The target is an SCP2 domain-containing protein from Neobacillus massiliamazoniensis, possibly just one domain of it. The binding site takes in a stretch of beta strand, nearby loops and the N-terminal helix.

Target sequence: MDEAVQTFINELKGREDLLQLVTNTEFQLSFFCGNQIFRMAFQNGDVFLLYEEDELLMNNKISGKQKELEELLEGKETLRSLMRKKQLMVSAPFRTILLLESIFYLTKASGSLREII

The binder is a 125-residue nanobody, numbered sequentially rather than by an antibody scheme.

Starting sequence: QVQLQESGGGLVQAGGSLRLSCAASGGTSSIKMIGWFRQAPGKEREFVAASLWRGSSTYYADSVRGRFTISRDNAKNTVYLEMNSLKPEDTAVYYCAADTRSTIVSFRPEDFDFWGQGTQVTVSS

A model of the two together, with the target as the first chain:
């Protein structure tokens, strides 16, 4: 789980094209995975890991098992598919869910980033 | 090295209250999260409550939410667990534990690297 989160954040940080989608959007996203909580913030056109919840940012939540959360972060399943199958529970405004689905899909969909590595 | 010392365990009637204390010493600036686990006979060690060391966030297991309160006194490097409305199923050895190395919030015992000796809490019916 920690590796999947770190890899996703590092890959997204290298995607200036995708970071532009969040330039005017500020929020945090908390993943609840059993006895672990992972947090990332989208702020000022950047993404970074948070240890502690930021009370000033809108808090969005995704809950699920480790396998399903890793499949999302690795781009193996879409956010909407996992929600439809009731494998992830999401608490966020509809517009934020659409944005998150795009980010999770597009961060891993580019073969060119993987080819460079 | 972080050292943790629990106190305050004992025997109490169901419905009663008890306060546990955990004094932390040695390298306490490295602590990120400190909290309480418990282990009943024949069961796995389970999360009870935790507090960020330098933040305001607190976390509780569902089985104790609303009955137990974690607090800390940073001047004394001490963490407290106030246990109210105690039930026989709360009977366990209670352990203070600290996480000094994680980059995420975790309630898994294996992610806590320093542990106290444990204090027995027994709730009679």
């Amino acid at each position: 789980m920690d590796e999947a989160v770190q890899t996703f954040i590092n890959e997204l940080k290298g995607r200036e094209d995708l970071l532009q989608l969040v330039t005017n959007t500020e929020f945090q996203l908390s993943f609840f995975c059993g006895n672990q909580i992972f947090r990332m913030a989208f702020q000022n056109g950047d993404v970074f890991l948070l240890y502690e919840e930021d009370e000033l940012l809108m808090n969005n939540k995704i809950s699920g098992k480790q396998k399903e959360l890793e499949e999302l972060l690795e781009g193996k399943e879409t956010l909407r598919s996992l929600m439809r199958k009731k494998q992830l529970m999401v608490s966020a405004p509809f517009r934020t869910i659409l944005l998150l689905e795009s980010i999770f899909y597009l961060t891993k969909a580019s073969g060119s980033l993987r080819e460079i590595i | 090295q972080v050292q943790l010392q629990e106190s305050g365990g004992g025997l109490v009637q169901a419905g009663g209250s008890l306060r546990l204390s955990c004094a932390a010493s040695g390298g306490t600036s490295s602590i990120k999260m400190i909290g309480w686990f418990r282990q009943a006979p024949g069961k796995e060690r389970e999360f009870v409550a935790a507090s960020l060391w330098r933040g305001s966030s607190t976390y509780y297991a569902d089985s104790v939410r609303g009955r137990f309160t974690i607090s800390r006194d940073n001047a004394k490097n001490t963490v407290y667990l106030e246990m109210n409305s105690l039930k026989p199923e709360d009977t366990a050895v209670y352990y203070c534990a600290a996480d000094t190395r994680s980059t995420i919030v975790s309630f898994r015992p294996e992610d806590f690297d320093f542990w106290g000796q444990g204090t027995q809490v027994t709730v009679s019916s």

The nanobody's CDR3 forms backbone hydrogen bonds with the target's Asn35 and Ile37, while CDR1 and CDR2 reach the target's Tyr51. Every mutation is made in the nanobody, on the best design so far, called the incumbent. All structures and binding effects here are computed and would need checking by experiment.

## Design 1: F107I

F107I is predicted to be deleterious. In CDR3, Phe107 rests against the target's Asn35 and Ile37 and makes the backbone bond to Asn35. With isoleucine, the complex cannot be modelled reliably, suggesting that a smaller, branched side chain is a poor substitute for the flat ring.

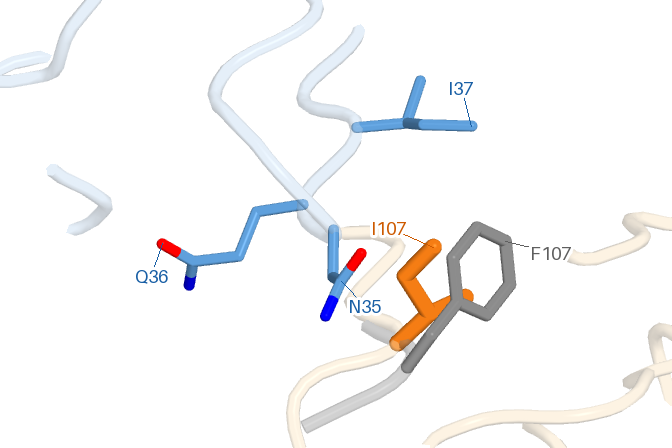
F107I beside the target's Asn35, Gln36 and Ile37, with the old side chain gray, the new one orange and target residues blue. Throughout, dashed lines are the polar contacts of just the one model drawn; the text follows the consensus of the predictions, so the two can differ.

## Design 2: D111H

Computed binding goes down with D111H. Asp111 in CDR3 only grazes the target's Gln36, yet the histidine variant has no dependable placement. So light a contact does not explain the loss.

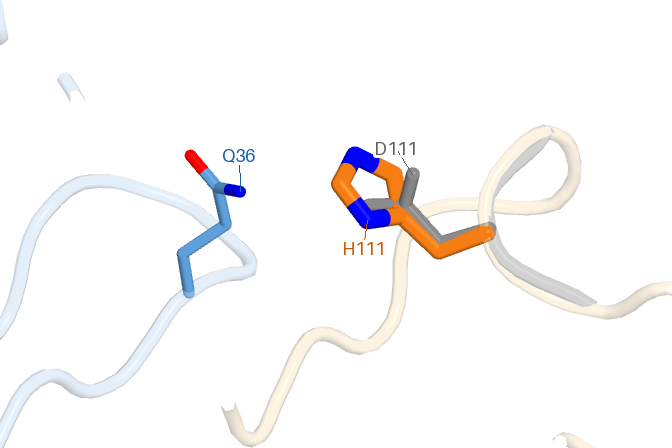
D111H overlaid on the incumbent's pose, near the target's Gln36.

## Design 3: S56N and R108H

Together, S56N and R108H are expected to hurt. Ser56 in CDR2 brushes the target's Glu55, and Arg108 in CDR3 lies against Gln36. The variant's position on the target is uncertain, and either mutation could be responsible.

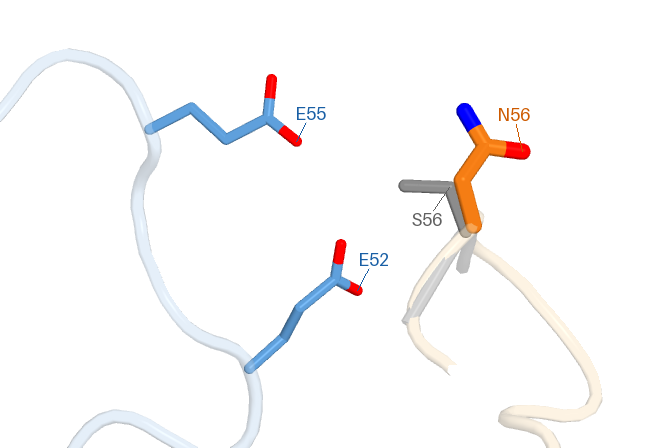
S56N overlaid on the incumbent's pose, near the target's Glu52 and Glu55.

## Design 4: T103P and R108G

T103P with R108G is computed to be unfavorable, and no convincing complex emerges. In CDR3, Thr103 skims the target's Leu49 and Tyr51, while Arg108 covers Gln36. Proline restricts a backbone and glycine loosens it, so either might disturb the loop.

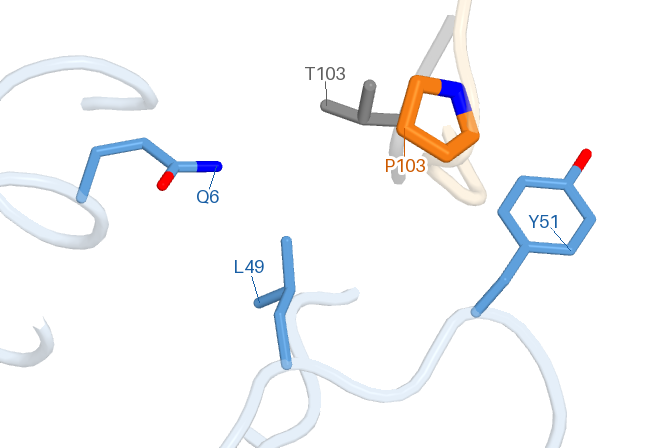
T103P overlaid on the incumbent's pose, with the target's Gln6, Leu49 and Tyr51.

## Design 5: V105A and F107S

The pairing of V105A and F107S is predicted to be damaging. These CDR3 residues supply both backbone bonds, and their side chains cover the target's Asn35, Ile37 and Tyr51. Shrinking both removes nonpolar surface, which may be why the binding mode becomes unclear.

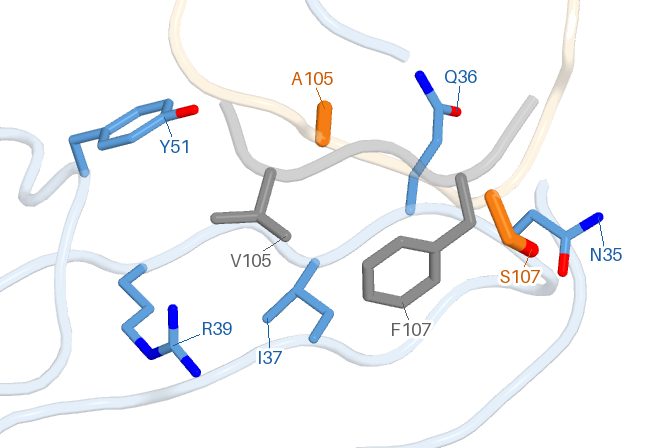
V105A and F107S overlaid on the incumbent's pose, along the target's Asn35, Ile37 and Tyr51.

## Design 6: Y59D and I104L

With Y59D and I104L, computed binding goes down. Tyr59 in CDR2 leans on the target's Ile37, and Ile104 in CDR3 meets Gln36 and Phe38. The new contacts cannot be trusted. Aspartate seems a poor neighbor for Ile37, but its effect is not separated from the leucine's.

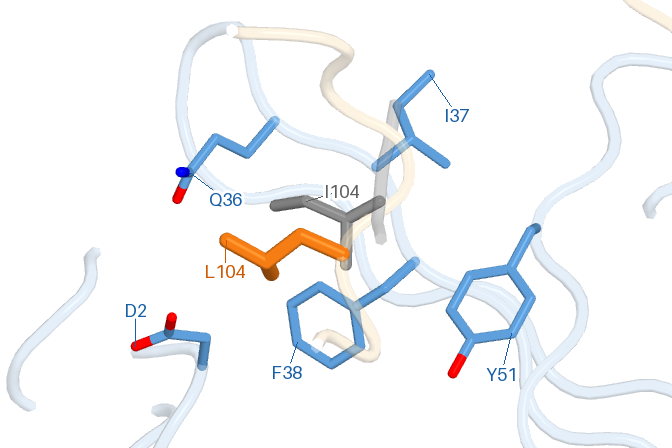
I104L near the target's Gln36, Ile37 and Phe38.

## Design 7: F107N and D111F

Combining F107N and D111F is expected to hurt. The ring against the target's Asn35 and Ile37 gives way to a polar amide, and the aspartate near Gln36 becomes a ring. The resulting pose is doubtful, so this aromatic apparently cannot stand in for Phe107.

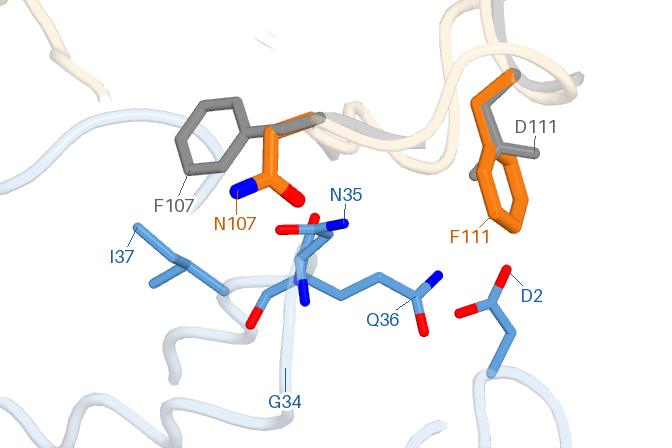
F107N and D111F overlaid on the incumbent's pose, around the target's Asn35, Gln36 and Ile37.

## Design 8: R108M

R108M alone is computed to be unfavorable. Methionine is long and flexible enough that it might cover the target's Gln36 as arginine does, but no reliable complex results. Arginine's charged, polar tip may therefore matter, consistent with the losses in the histidine and glycine designs.

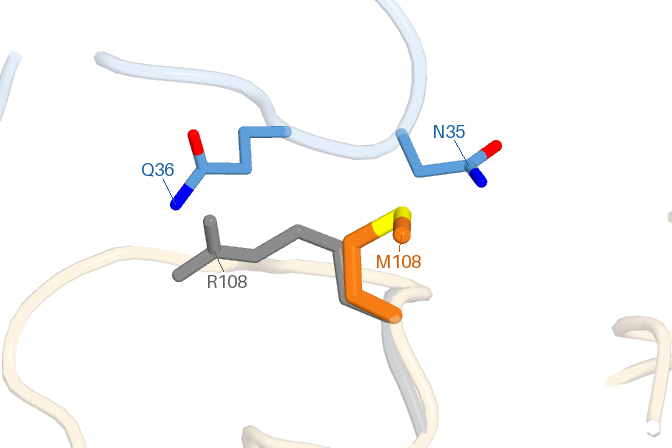
R108M overlaid on the incumbent's pose, beside the target's Asn35 and Gln36.

## Design 9: K32R

K32R is predicted to be neutral. At this CDR1 position, lysine and arginine both lay a long, positively charged side chain against the target's Tyr51. The binder's Tyr59 gains a hydrogen bond to the target's Arg39, without a clear benefit, and the incumbent keeps Lys32.

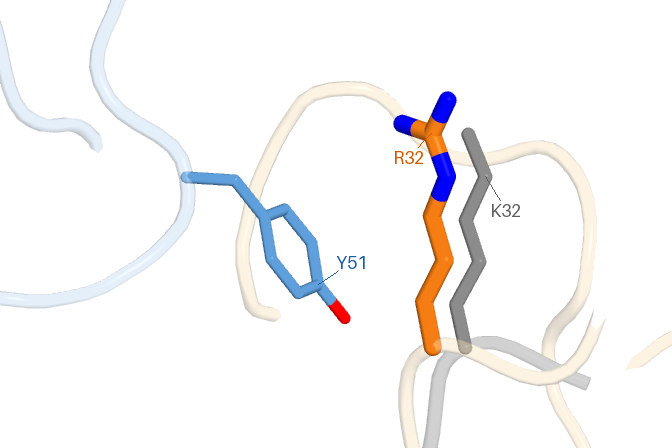
K32R next to the target's Tyr51.

## Design 10: Y59R

Y59R is predicted to be deleterious. Tyrosine's ring sits on the target's Ile37, whereas the arginine variant has no well-defined pose. Both charged replacements tried here appear in losing designs, hinting that Ile37 prefers an uncharged ring.

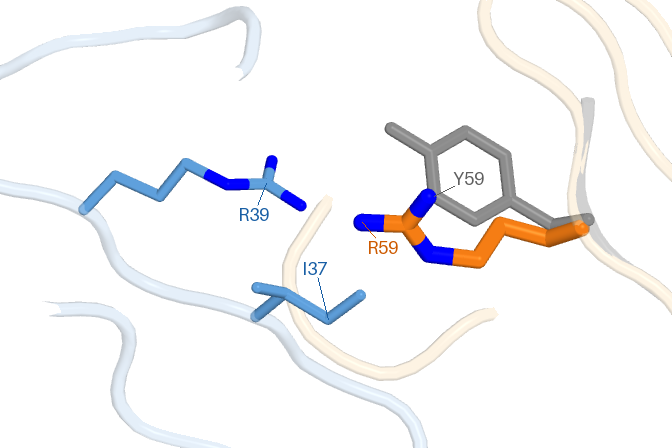
Y59R overlaid on the incumbent's pose, by the target's Ile37 and Arg39.

## Design 11: V105I

Computed binding goes up with V105I, and this design becomes the incumbent. Like valine, Ile105 bonds to the backbone of the target's Ile37 and nestles against Ile37 and Tyr51. Since the partners are unchanged, the extra carbon probably fills the space better while preserving the beta branching that suits a strand.

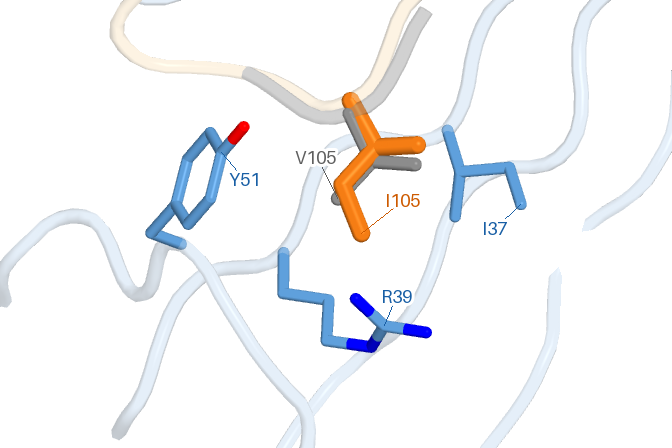
V105I among the target's Ile37, Arg39 and Tyr51.

## Design 12: Y59I and I105M

Y59I plus I105M is predicted to be severely damaging. Tyr59 and Ile105 both contact the target's Ile37, and replacing them leaves no credible docking arrangement. Both newcomers are hydrophobic, so shape seems to matter too, though their effects cannot be separated.

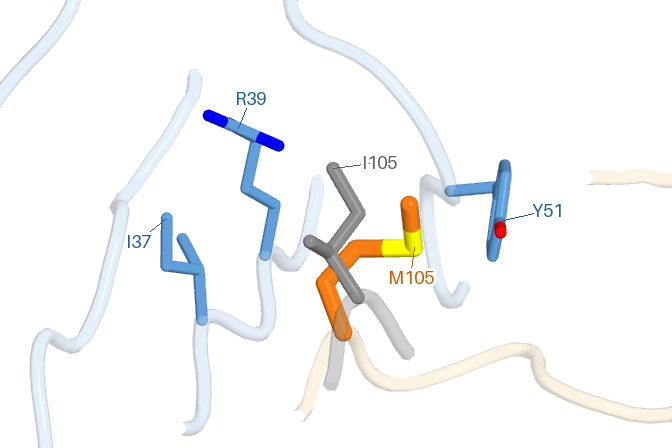
I105M overlaid on the incumbent's pose, with the target's Ile37, Arg39 and Tyr51.

## Design 13: I104F

I104F is predicted to be tolerated, with no real change. In the incumbent, Ile104 touches the target's Asp2, Gln36 and Phe38, and phenylalanine meets the same residues. The ring fits but finds no new partner, and Ile104 stays for now.

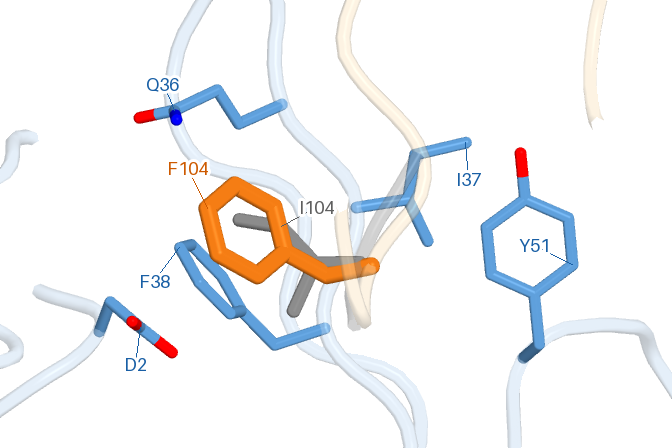
I104F facing the target's Asp2, Gln36 and Phe38.

## Design 14: M33E and I104W

Computed binding goes down sharply with M33E and I104W, and the modelled complex becomes unreliable. Met33 in CDR1 sits at the fringe of the target's Tyr51, while Ile104 faces Asp2, Gln36 and Phe38. Either the new charge or tryptophan's bulk could be at fault.

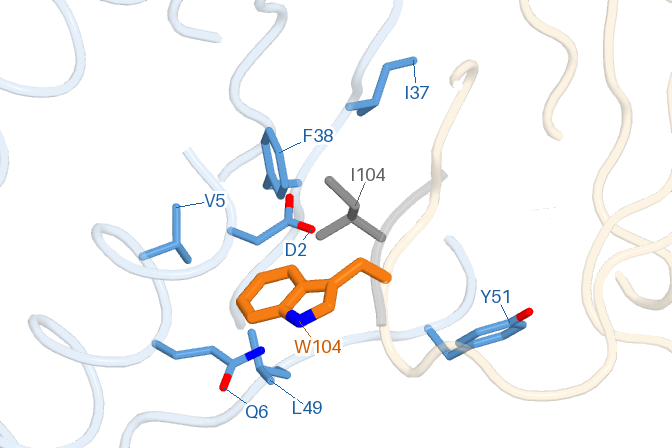
I104W near the target's Asp2, Val5, Phe38 and Leu49.

## Design 15: M33L and I104F

M33L with I104F is predicted to be beneficial, and both pass into the new incumbent. Leu33, like methionine, makes only glancing contact with the target's Tyr51. Phe104 keeps Asp2 and Phe38 but trades Gln36 for the nonpolar Val5 and Leu49. Because I104F alone is computed to be neutral, Leu33 seems to contribute, on its own or by helping the ring settle differently.

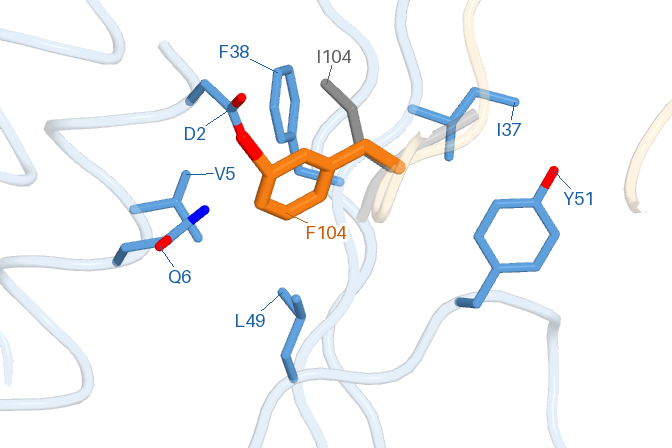
I104F with the target's Asp2, Val5, Phe38 and Leu49.

## Design 16: L52V and T103F

L52V and T103F together are predicted to be advantageous, and both are kept. In CDR2, Val52 retains leucine's contacts with the target's Tyr51 and Glu52. Where Thr103 only brushes Asp2, Leu49 and Tyr51, Phe103 presses against Asp2, Gln6, Phe38 and Leu49. The binder's Ser56 and Ser57 also gain hydrogen bonds to Glu52. The ring may fill spare room while the smaller valine lets CDR2 approach, but neither mutation is tested alone.

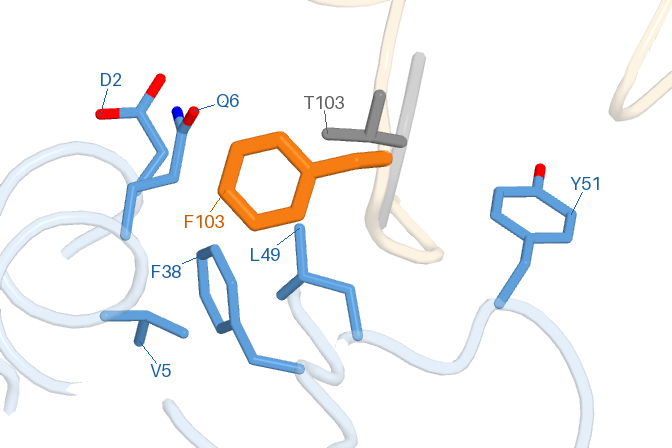
T103F among the target's Asp2, Gln6, Phe38 and Leu49.

## What this target wants

Design 16 is the best overall, carrying M33L, L52V, T103F, I104F and V105I. Its computed binding is far better than the starting design's, and its interface is modelled with confidence.

Final sequence: QVQLQESGGGLVQAGGSLRLSCAASGGTSSIKLIGWFRQAPGKEREFVAASVWRGSSTYYADSVRGRFTISRDNAKNTVYLEMNSLKPEDTAVYYCAADTRSFFISFRPEDFDFWGQGTQVTVSS

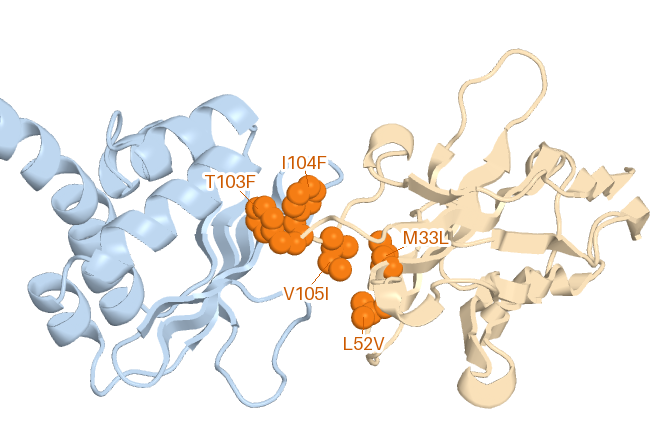
The final complex, with the target pale blue, the binder pale orange and side chains that differ from the start as orange spheres.

The predictions favor a CDR3 held to the target's Ile37 and Asn35 by backbone bonds, with branched Ile105 and aromatic Phe107 covering Ile37. They also favor rings at binder positions 103 and 104, facing the target's Phe38 and N-terminal helix, although each helps only as tested alongside another mutation.

Around this core, the target's Gln36 suits the binder's Arg108 and Asp111, the latter hydrogen bonding to it in the final model. The target's Tyr51 accepts lysine or arginine at position 32, with nonpolar Leu33 and Val52 nearby, and its Glu52 takes hydrogen bonds from the binder's Ser56 and Ser57.

The predictions argue against shrinking Phe107, placing a charge at position 59, or replacing Arg108 or Asp111 with the residues tried. Methionine at 105, tryptophan at 104 and glutamate at 33 also warrant caution, though each appears only in a double mutant.